The starting design is an antibody Fv that rests against helices and a neighbouring loop of 1,5-anhydro-D-fructose reductase from Enterobacteriaceae. All structures and binding outcomes here are computed and would need testing by experiment.

Target: MIRFAVVGTNWITRQFVDAAHETGKYKLTAIYSRSLEQAQAFANDYPVEHLFTSLDDLAQSDAVDAVYIASPNSLHFPQTHLFLTHKKHVICEKPLASNIREAEAAIAAAKENQVVLFEAFKTASLPNFQLLQQSLSKNWPPA

Starting design: VH: QVQLQESGPGLVKPSQTLSLTCSFSGFSLSTEGRAVGWIRQPSGKGLEWLAYIDSEDETVYNPSLKSRLTISKDTSKNQVSLKITSVTAADTAVYFCARLFSGRVVYWGQGTLVTVSS VL: DIQMTQSTSSLSASVGDRVTITCRASQRISNKLAWYQQKPGKAVKLLIYYASLLVSGVPSRFSGSGSGTDYTLTISSLQQEDFATYFCQQFESDPLTFGQGTKLEIK

In silico complex, binder last:
Amino acid sequence: MIRFAVVGTNWITRQFVDAAHETGKYKLTAIYSRSLEQAQAFANDYPVEHLFTSLDDLAQSDAVDAVYIASPNSLHFPQTHLFLTHKKHVICEKPLASNIREAEAAIAAAKENQVVLFEAFKTASLPNFQLLQQSLSKNWPPA
Amino acid sequence: QVQLQESGPGLVKPSQTLSLTCSFSGFSLSTEGRAVGWIRQPSGKGLEWLAYIDSEDETVYNPSLKSRLTISKDTSKNQVSLKITSVTAADTAVYFCARLFSGRVVYWGQGTLVTVSS
Amino acid sequence: DIQMTQSTSSLSASVGDRVTITCRASQRISNKLAWYQQKPGKAVKLLIYYASLLVSGVPSRFSGSGSGTDYTLTISSLQQEDFATYFCQQFESDPLTFGQGTKLEIK
Repeated sequence: MIRFAVVGTNWITRQFVDAAHETGKYKLTAIYSRSLEQAQAFANDYPVEHLFTSLDDLAQSDAVDAVYIASPNSLHFPQTHLFLTHKKHVICEKPLASNIREAEAAIAAAKENQVVLFEAFKTASLPNFQLLQQSLSKNWPPA
Repeated sequence: QVQLQESGPGLVKPSQTLSLTCSFSGFSLSTEGRAVGWIRQPSGKGLEWLAYIDSEDETVYNPSLKSRLTISKDTSKNQVSLKITSVTAADTAVYFCARLFSGRVVYWGQGTLVTVSS
Repeated sequence: DIQMTQSTSSLSASVGDRVTITCRASQRISNKLAWYQQKPGKAVKLLIYYASLLVSGVPSRFSGSGSGTDYTLTISSLQQEDFATYFCQQFESDPLTFGQGTKLEIK
């Protein structure tokens, strides 16, 4: 069971969480928002153990294996890089980065930290979850 | 805090129309995936789904009761209402307001008893 | 319409027992199954959704399992506060439907 957090509490995040839960292999355990009120509002539909208002606290948390990012586009790369360097798997909504240097830095960080980086298009598709599951299974070292 | 409060007549005579109102707070029904609806439970019996209405005004009715049911919402008042026409003793039950997300009931009201009797 | 069947209407058990409650769908429901707890005088409570996902604040002694048409709710070590009626509900397709309920009583 892969434990994941969400960064971004919009409609596409809700679709991702529902699709992930439908597979039976992923569990939402944490919600991040800049405001506690927004995190709590999302938790009203998706009750979880952990709410975060600090990205650094989420990145350091042992309650989370992976992070789904559907924040504003300009935040995708800095947030992705943060979580990769804290050894979290990252699923980021397209676009991952605004230029080639950012994309290469994200790929390098994922490789260096031995975690999966996955760029998602509209996350409700079961084939996307099958690819994600394969990547996580192949690259997941024993605890 | 999400809150759901049912209000209704308590007692209704046979053949009349039963009207129920759910006043809710702590969430917006404009969020996709959310719905508000009604479930009833006759004394000592199971739960029976009646109707719900979603953020896009789409309504879903229990097919066995559909001809007698009307659900509506007033988003300006945060209210959802249910009408059941031509009531009989079989409509005596506790009626629950329910807040759904993607088909599952995340919050239940306390319920209100409605008795159909002469 | 998808019919939900809880073949056991009443179950007697003692504190500390392991209890299993079953639920069967008339067709496949892709893990879109919820479990609810109803106690007299209290609001009905969502325990589990997507067959196995425990709602935050629900004790870890509760678990759900199953797939396809056959689903179970398990209480690993029954506590005094767990005596209640338990309902399953499918949310695969409209109309939404409930099982008949299983009342868990003190032996």

Numbering is sequential along each chain rather than by an antibody scheme, and binder residues are marked heavy or light. Heavy R34 and R99 form salt bridges with target D45, while heavy F101 lies against target R14, D45 and Y46. Light Y49, Y50 and L53 gather around target H21, and light V55 and S56 meet the target loop at P47.

Does combining heavy R34→N, heavy R104→Y and light Y49→T improve binding, or is it a liability? It's a predicted liability. The edits remove the side chains that pair with target D45, hydrogen-bond to its backbone and rest against target H21. The variant has no reliable pose, and no single edit can be blamed.

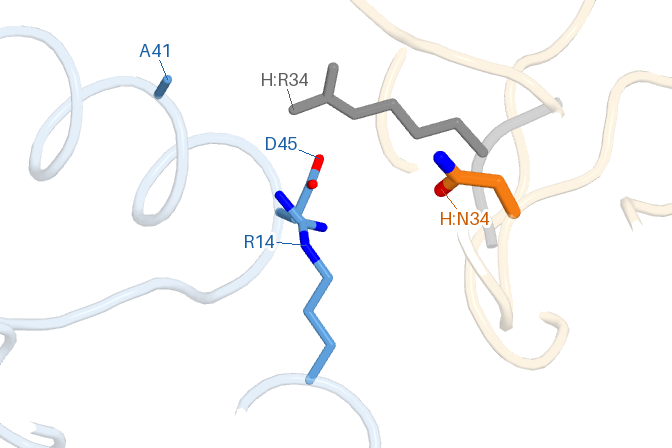
Heavy R34→N is shown with the old side chain in gray, the new one in orange, and target R14, A41 and D45 in blue. Here and below, any dashes link polar atoms that lie close in one sampled model; only those that persist from model to model count as bonds in the text.

Put plainly, does heavy T31→R help or harm binding? It harms predicted binding. The threonine lies against target R14, so an arginine might bring two positive charges together, though the variant cannot be placed firmly enough to tell.

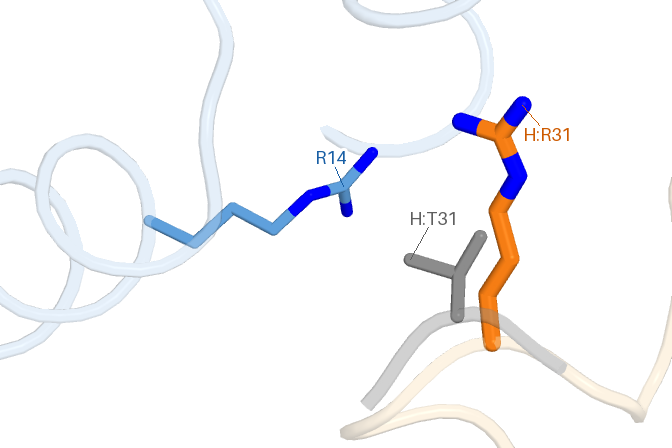
Heavy T31→R is shown beside target R14.

What is the verdict on heavy R34→M: a help, a hindrance or neither? A hindrance, by prediction. Methionine removes a positive charge near target R14 but cannot keep the salt bridge to target D45. The bridge probably matters more, although the new pose is uncertain.

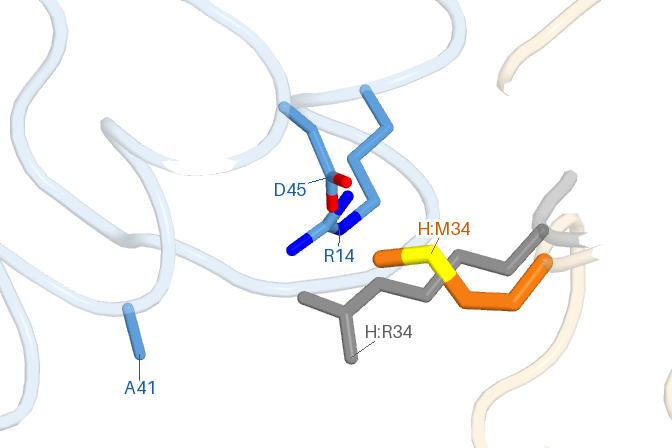
Heavy R34→M is overlaid on the earlier design's pose, with target R14, A41 and D45.

Does the heavy V106→L variant enhance binding? Yes, predicted binding improves greatly, and it becomes the incumbent, the design that further edits build on. In this CDR-H3 position, valine only grazes target N44 and D45, whereas the longer leucine settles against D45. The closer fit apparently outweighs losing heavy R104's hydrogen bond to the target D45 backbone and light K32's packing and salt bridge with target E22.

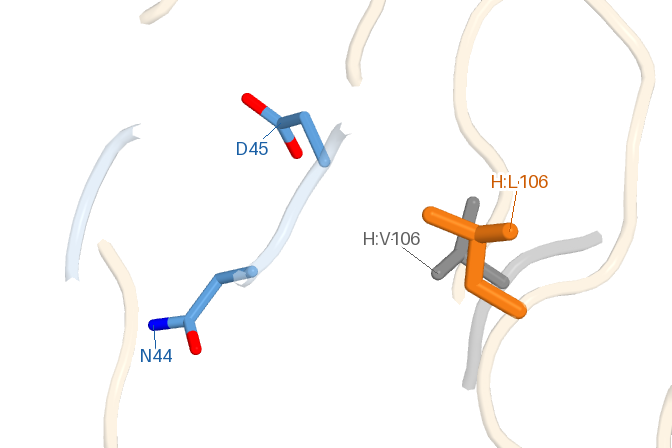
Heavy V106→L appears with target N44 and D45.

What does light Y50→I do to affinity? It lowers predicted affinity. The CDR-L2 tyrosine spans target H21 and E22, but isoleucine reaches only E22, suggesting that the broad ring is useful. Light Y49 gains a hydrogen bond to target H21, while light S56 loses one to the target V48 backbone.

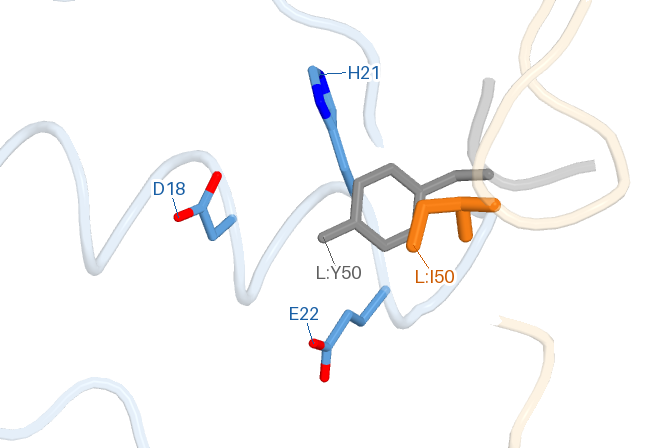
Light Y50→I appears with target D18, H21 and E22.

Does heavy L106→K improve binding, or is it a liability? It's a severe liability in the prediction. Lysine might seem a natural partner for target D45, which leucine contacts, but no dependable pose emerges. With heavy R34 and R99 already there, another positive charge may be hard to accommodate.

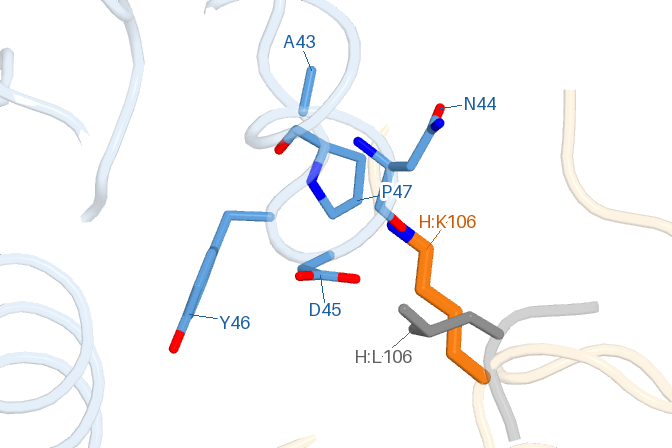
Heavy L106→K is drawn with target A43 through P47.

In plain terms, does heavy L106→H help or harm? It harms modelled binding, so leucine stays. Histidine trades packing against target D45 for a hydrogen bond to its backbone and contact with target P47. Nonpolar packing seems to be worth more here than the polar bond.

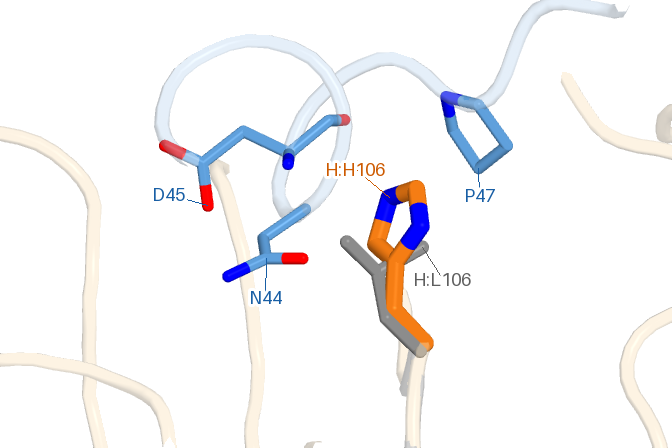
Heavy L106→H is drawn with target N44, D45 and P47.

Would you call light L53→V a help, a hindrance or neither? A predicted help, and it joins the incumbent. Leucine touches target M1, H21 and K27, while valine in this variant keeps only H21. Light N31 also gains a hydrogen bond to the target E22 backbone, so the shorter CDR-L2 side chain may let the light chain seat better.

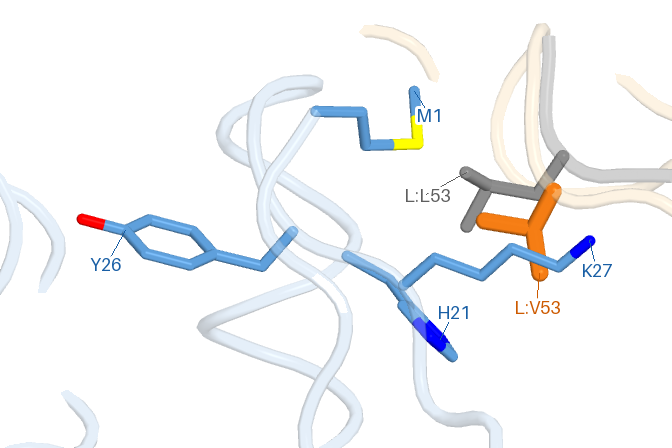
Light L53→V is shown among target M1, H21, Y26 and K27.

Does the light V53→G variant enhance binding? No, it sharply reduces predicted binding. Glycine gives up valine's contact with target H21, finds no lasting replacement and may loosen the loop. The position appears to favor a compact side chain that still reaches the target.

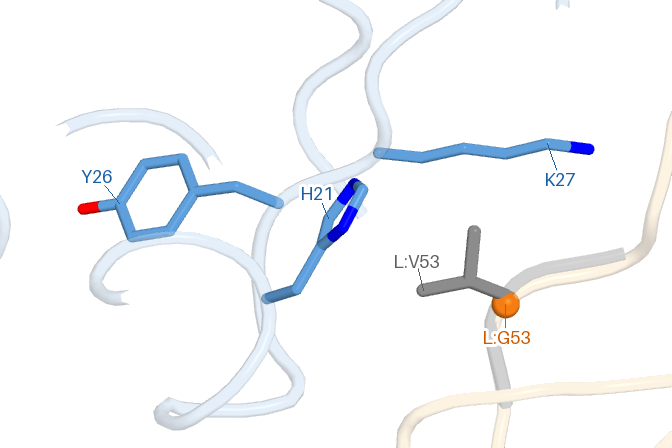
Light V53→G is shown with target H21, Y26 and K27.

What do light K32→S, Y50→M and S56→N together do to affinity? They lower computed affinity. The first two edits give up contact with target E22, though methionine still meets target H21. Light N56 bonds backbone to backbone with target V48 but lacks serine's packing along target P47 to E49.

Elsewhere, light Y49 shifts from target H21 to P47, which heavy L106 also reaches. The incumbent's links from heavy R104 to target D18 and from light N31 to target E22 disappear. The cost cannot be assigned to any one edit.

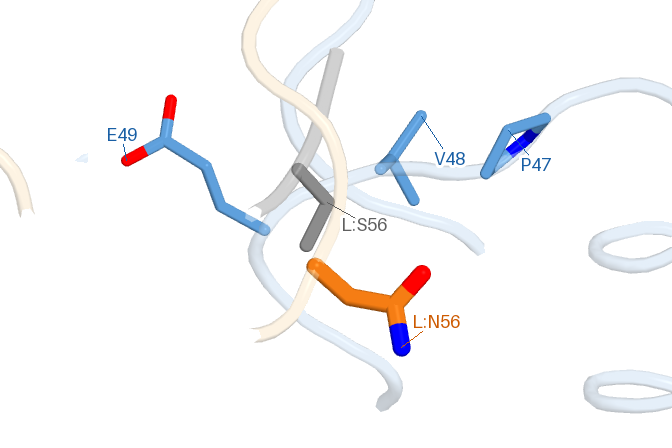
Light S56→N appears beside target P47, V48 and E49.

Does combining heavy T31→I, heavy S102→K and light V55→A improve binding, or is it a liability? It improves predicted binding, and all three edits carry forward. Heavy K102 forms a salt bridge with target D18, which the incumbent's serine only brushes, while heavy R104 loses its own bridge there. Heavy I31, like the threonine it replaces, hardly meets target R14 and D45.

Light A55 draws back from target P47, as does light S56. Meanwhile heavy L106 gains contact with that proline, and light Y49 leaves target H21 to hydrogen-bond to the proline's backbone. Heavy R99 adds a hydrogen bond to target N44. This variant alone cannot apportion the credit.

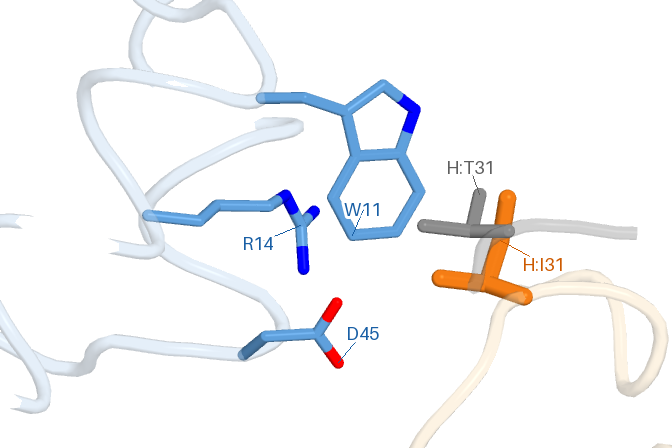
Heavy T31→I appears with target W11, R14 and D45.

Simply put, does light A55→V help or harm? It harms predicted binding. Valine restores the packing against target P47 that alanine largely lacks, so the contacts don't explain the result. The reversal does isolate alanine as the preferred residue in this incumbent.

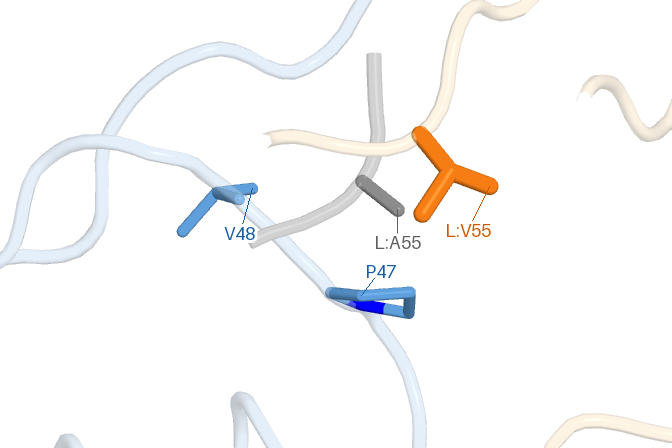
Light A55→V is drawn beside target P47 and V48.

What is your verdict on heavy R34→Y, heavy L106→I and light A55→V together: a help, a hindrance or neither? A major hindrance to predicted binding. Tyrosine still touches target D45 but offers a hydrogen bond in place of the salt bridge. Isoleucine loses leucine's packing against target D45 and P47, while valine regains P47.

Heavy R99 and light Y49 also give up hydrogen bonds, despite added light-chain packing at target H21 and V48. A poorer fit around target D45 is a plausible cause, but the edits' effects are entangled.

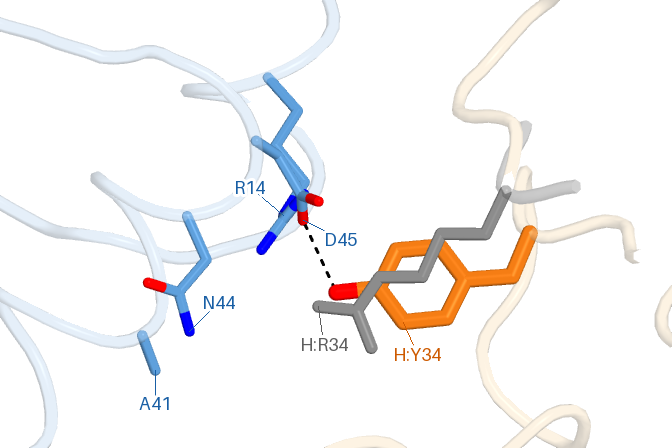
Heavy R34→Y is drawn with target R14, A41, N44 and D45.

Does the heavy R34→I variant enhance binding? No, computed binding falls steeply. Isoleucine is uncharged and scarcely reaches target D45, and heavy R99 loses its hydrogen bonds to target N44. The CDR-H1 arginine may therefore steady neighbouring contacts as well as supply a salt bridge.

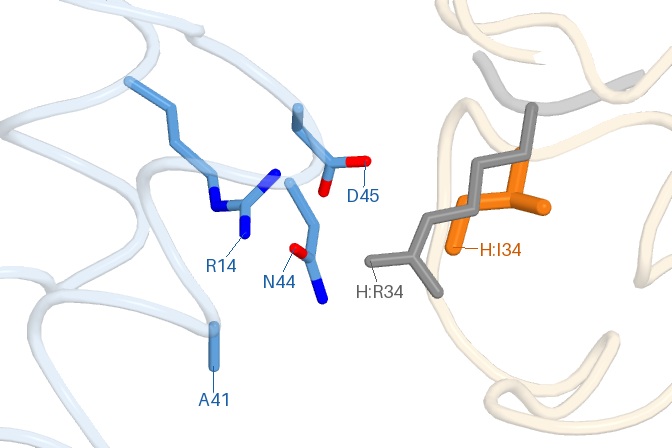
Heavy R34→I is shown with target R14, A41, N44 and D45.

The best design overall carries heavy T31→I, S102→K and V106→L with light L53→V and V55→A. It is predicted to bind far better than the start, and its interface is modelled with confidence.

Final design: VH: QVQLQESGPGLVKPSQTLSLTCSFSGFSLSIEGRAVGWIRQPSGKGLEWLAYIDSEDETVYNPSLKSRLTISKDTSKNQVSLKITSVTAADTAVYFCARLFKGRVLYWGQGTLVTVSS VL: DIQMTQSTSSLSASVGDRVTITCRASQRISNKLAWYQQKPGKAVKLLIYYASVLASGVPSRFSGSGSGTDYTLTISSLQQEDFATYFCQQFESDPLTFGQGTKLEIK

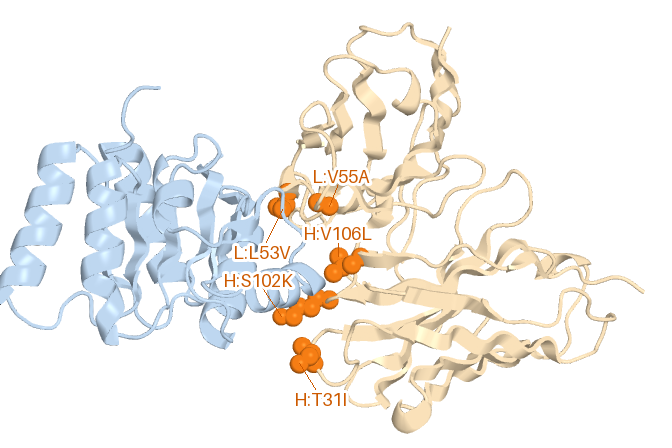
The whole final complex shows the target in pale blue and the binder in pale orange, with side chains that differ from the start as orange spheres.

The predictions favor an interface centred on target D45, with arginines at heavy 34 and 99 for salt bridges, and phenylalanine at heavy 101 and leucine at heavy 106 for packing. Lysine at heavy 102 complements target D18, though its benefit is not isolated. On the light chain, they favor tyrosine at 50 across target H21 and E22, compact valine at 53 and small alanine at 55, with light Y49 and S56 bonding to the backbone of target P47 and V48.

They argue against uncharged replacements for heavy R34, arginine at heavy 31 near target R14, and lysine or histidine at heavy 106. They also disfavor trading away the ring of light Y50 or stripping light 53 down to glycine.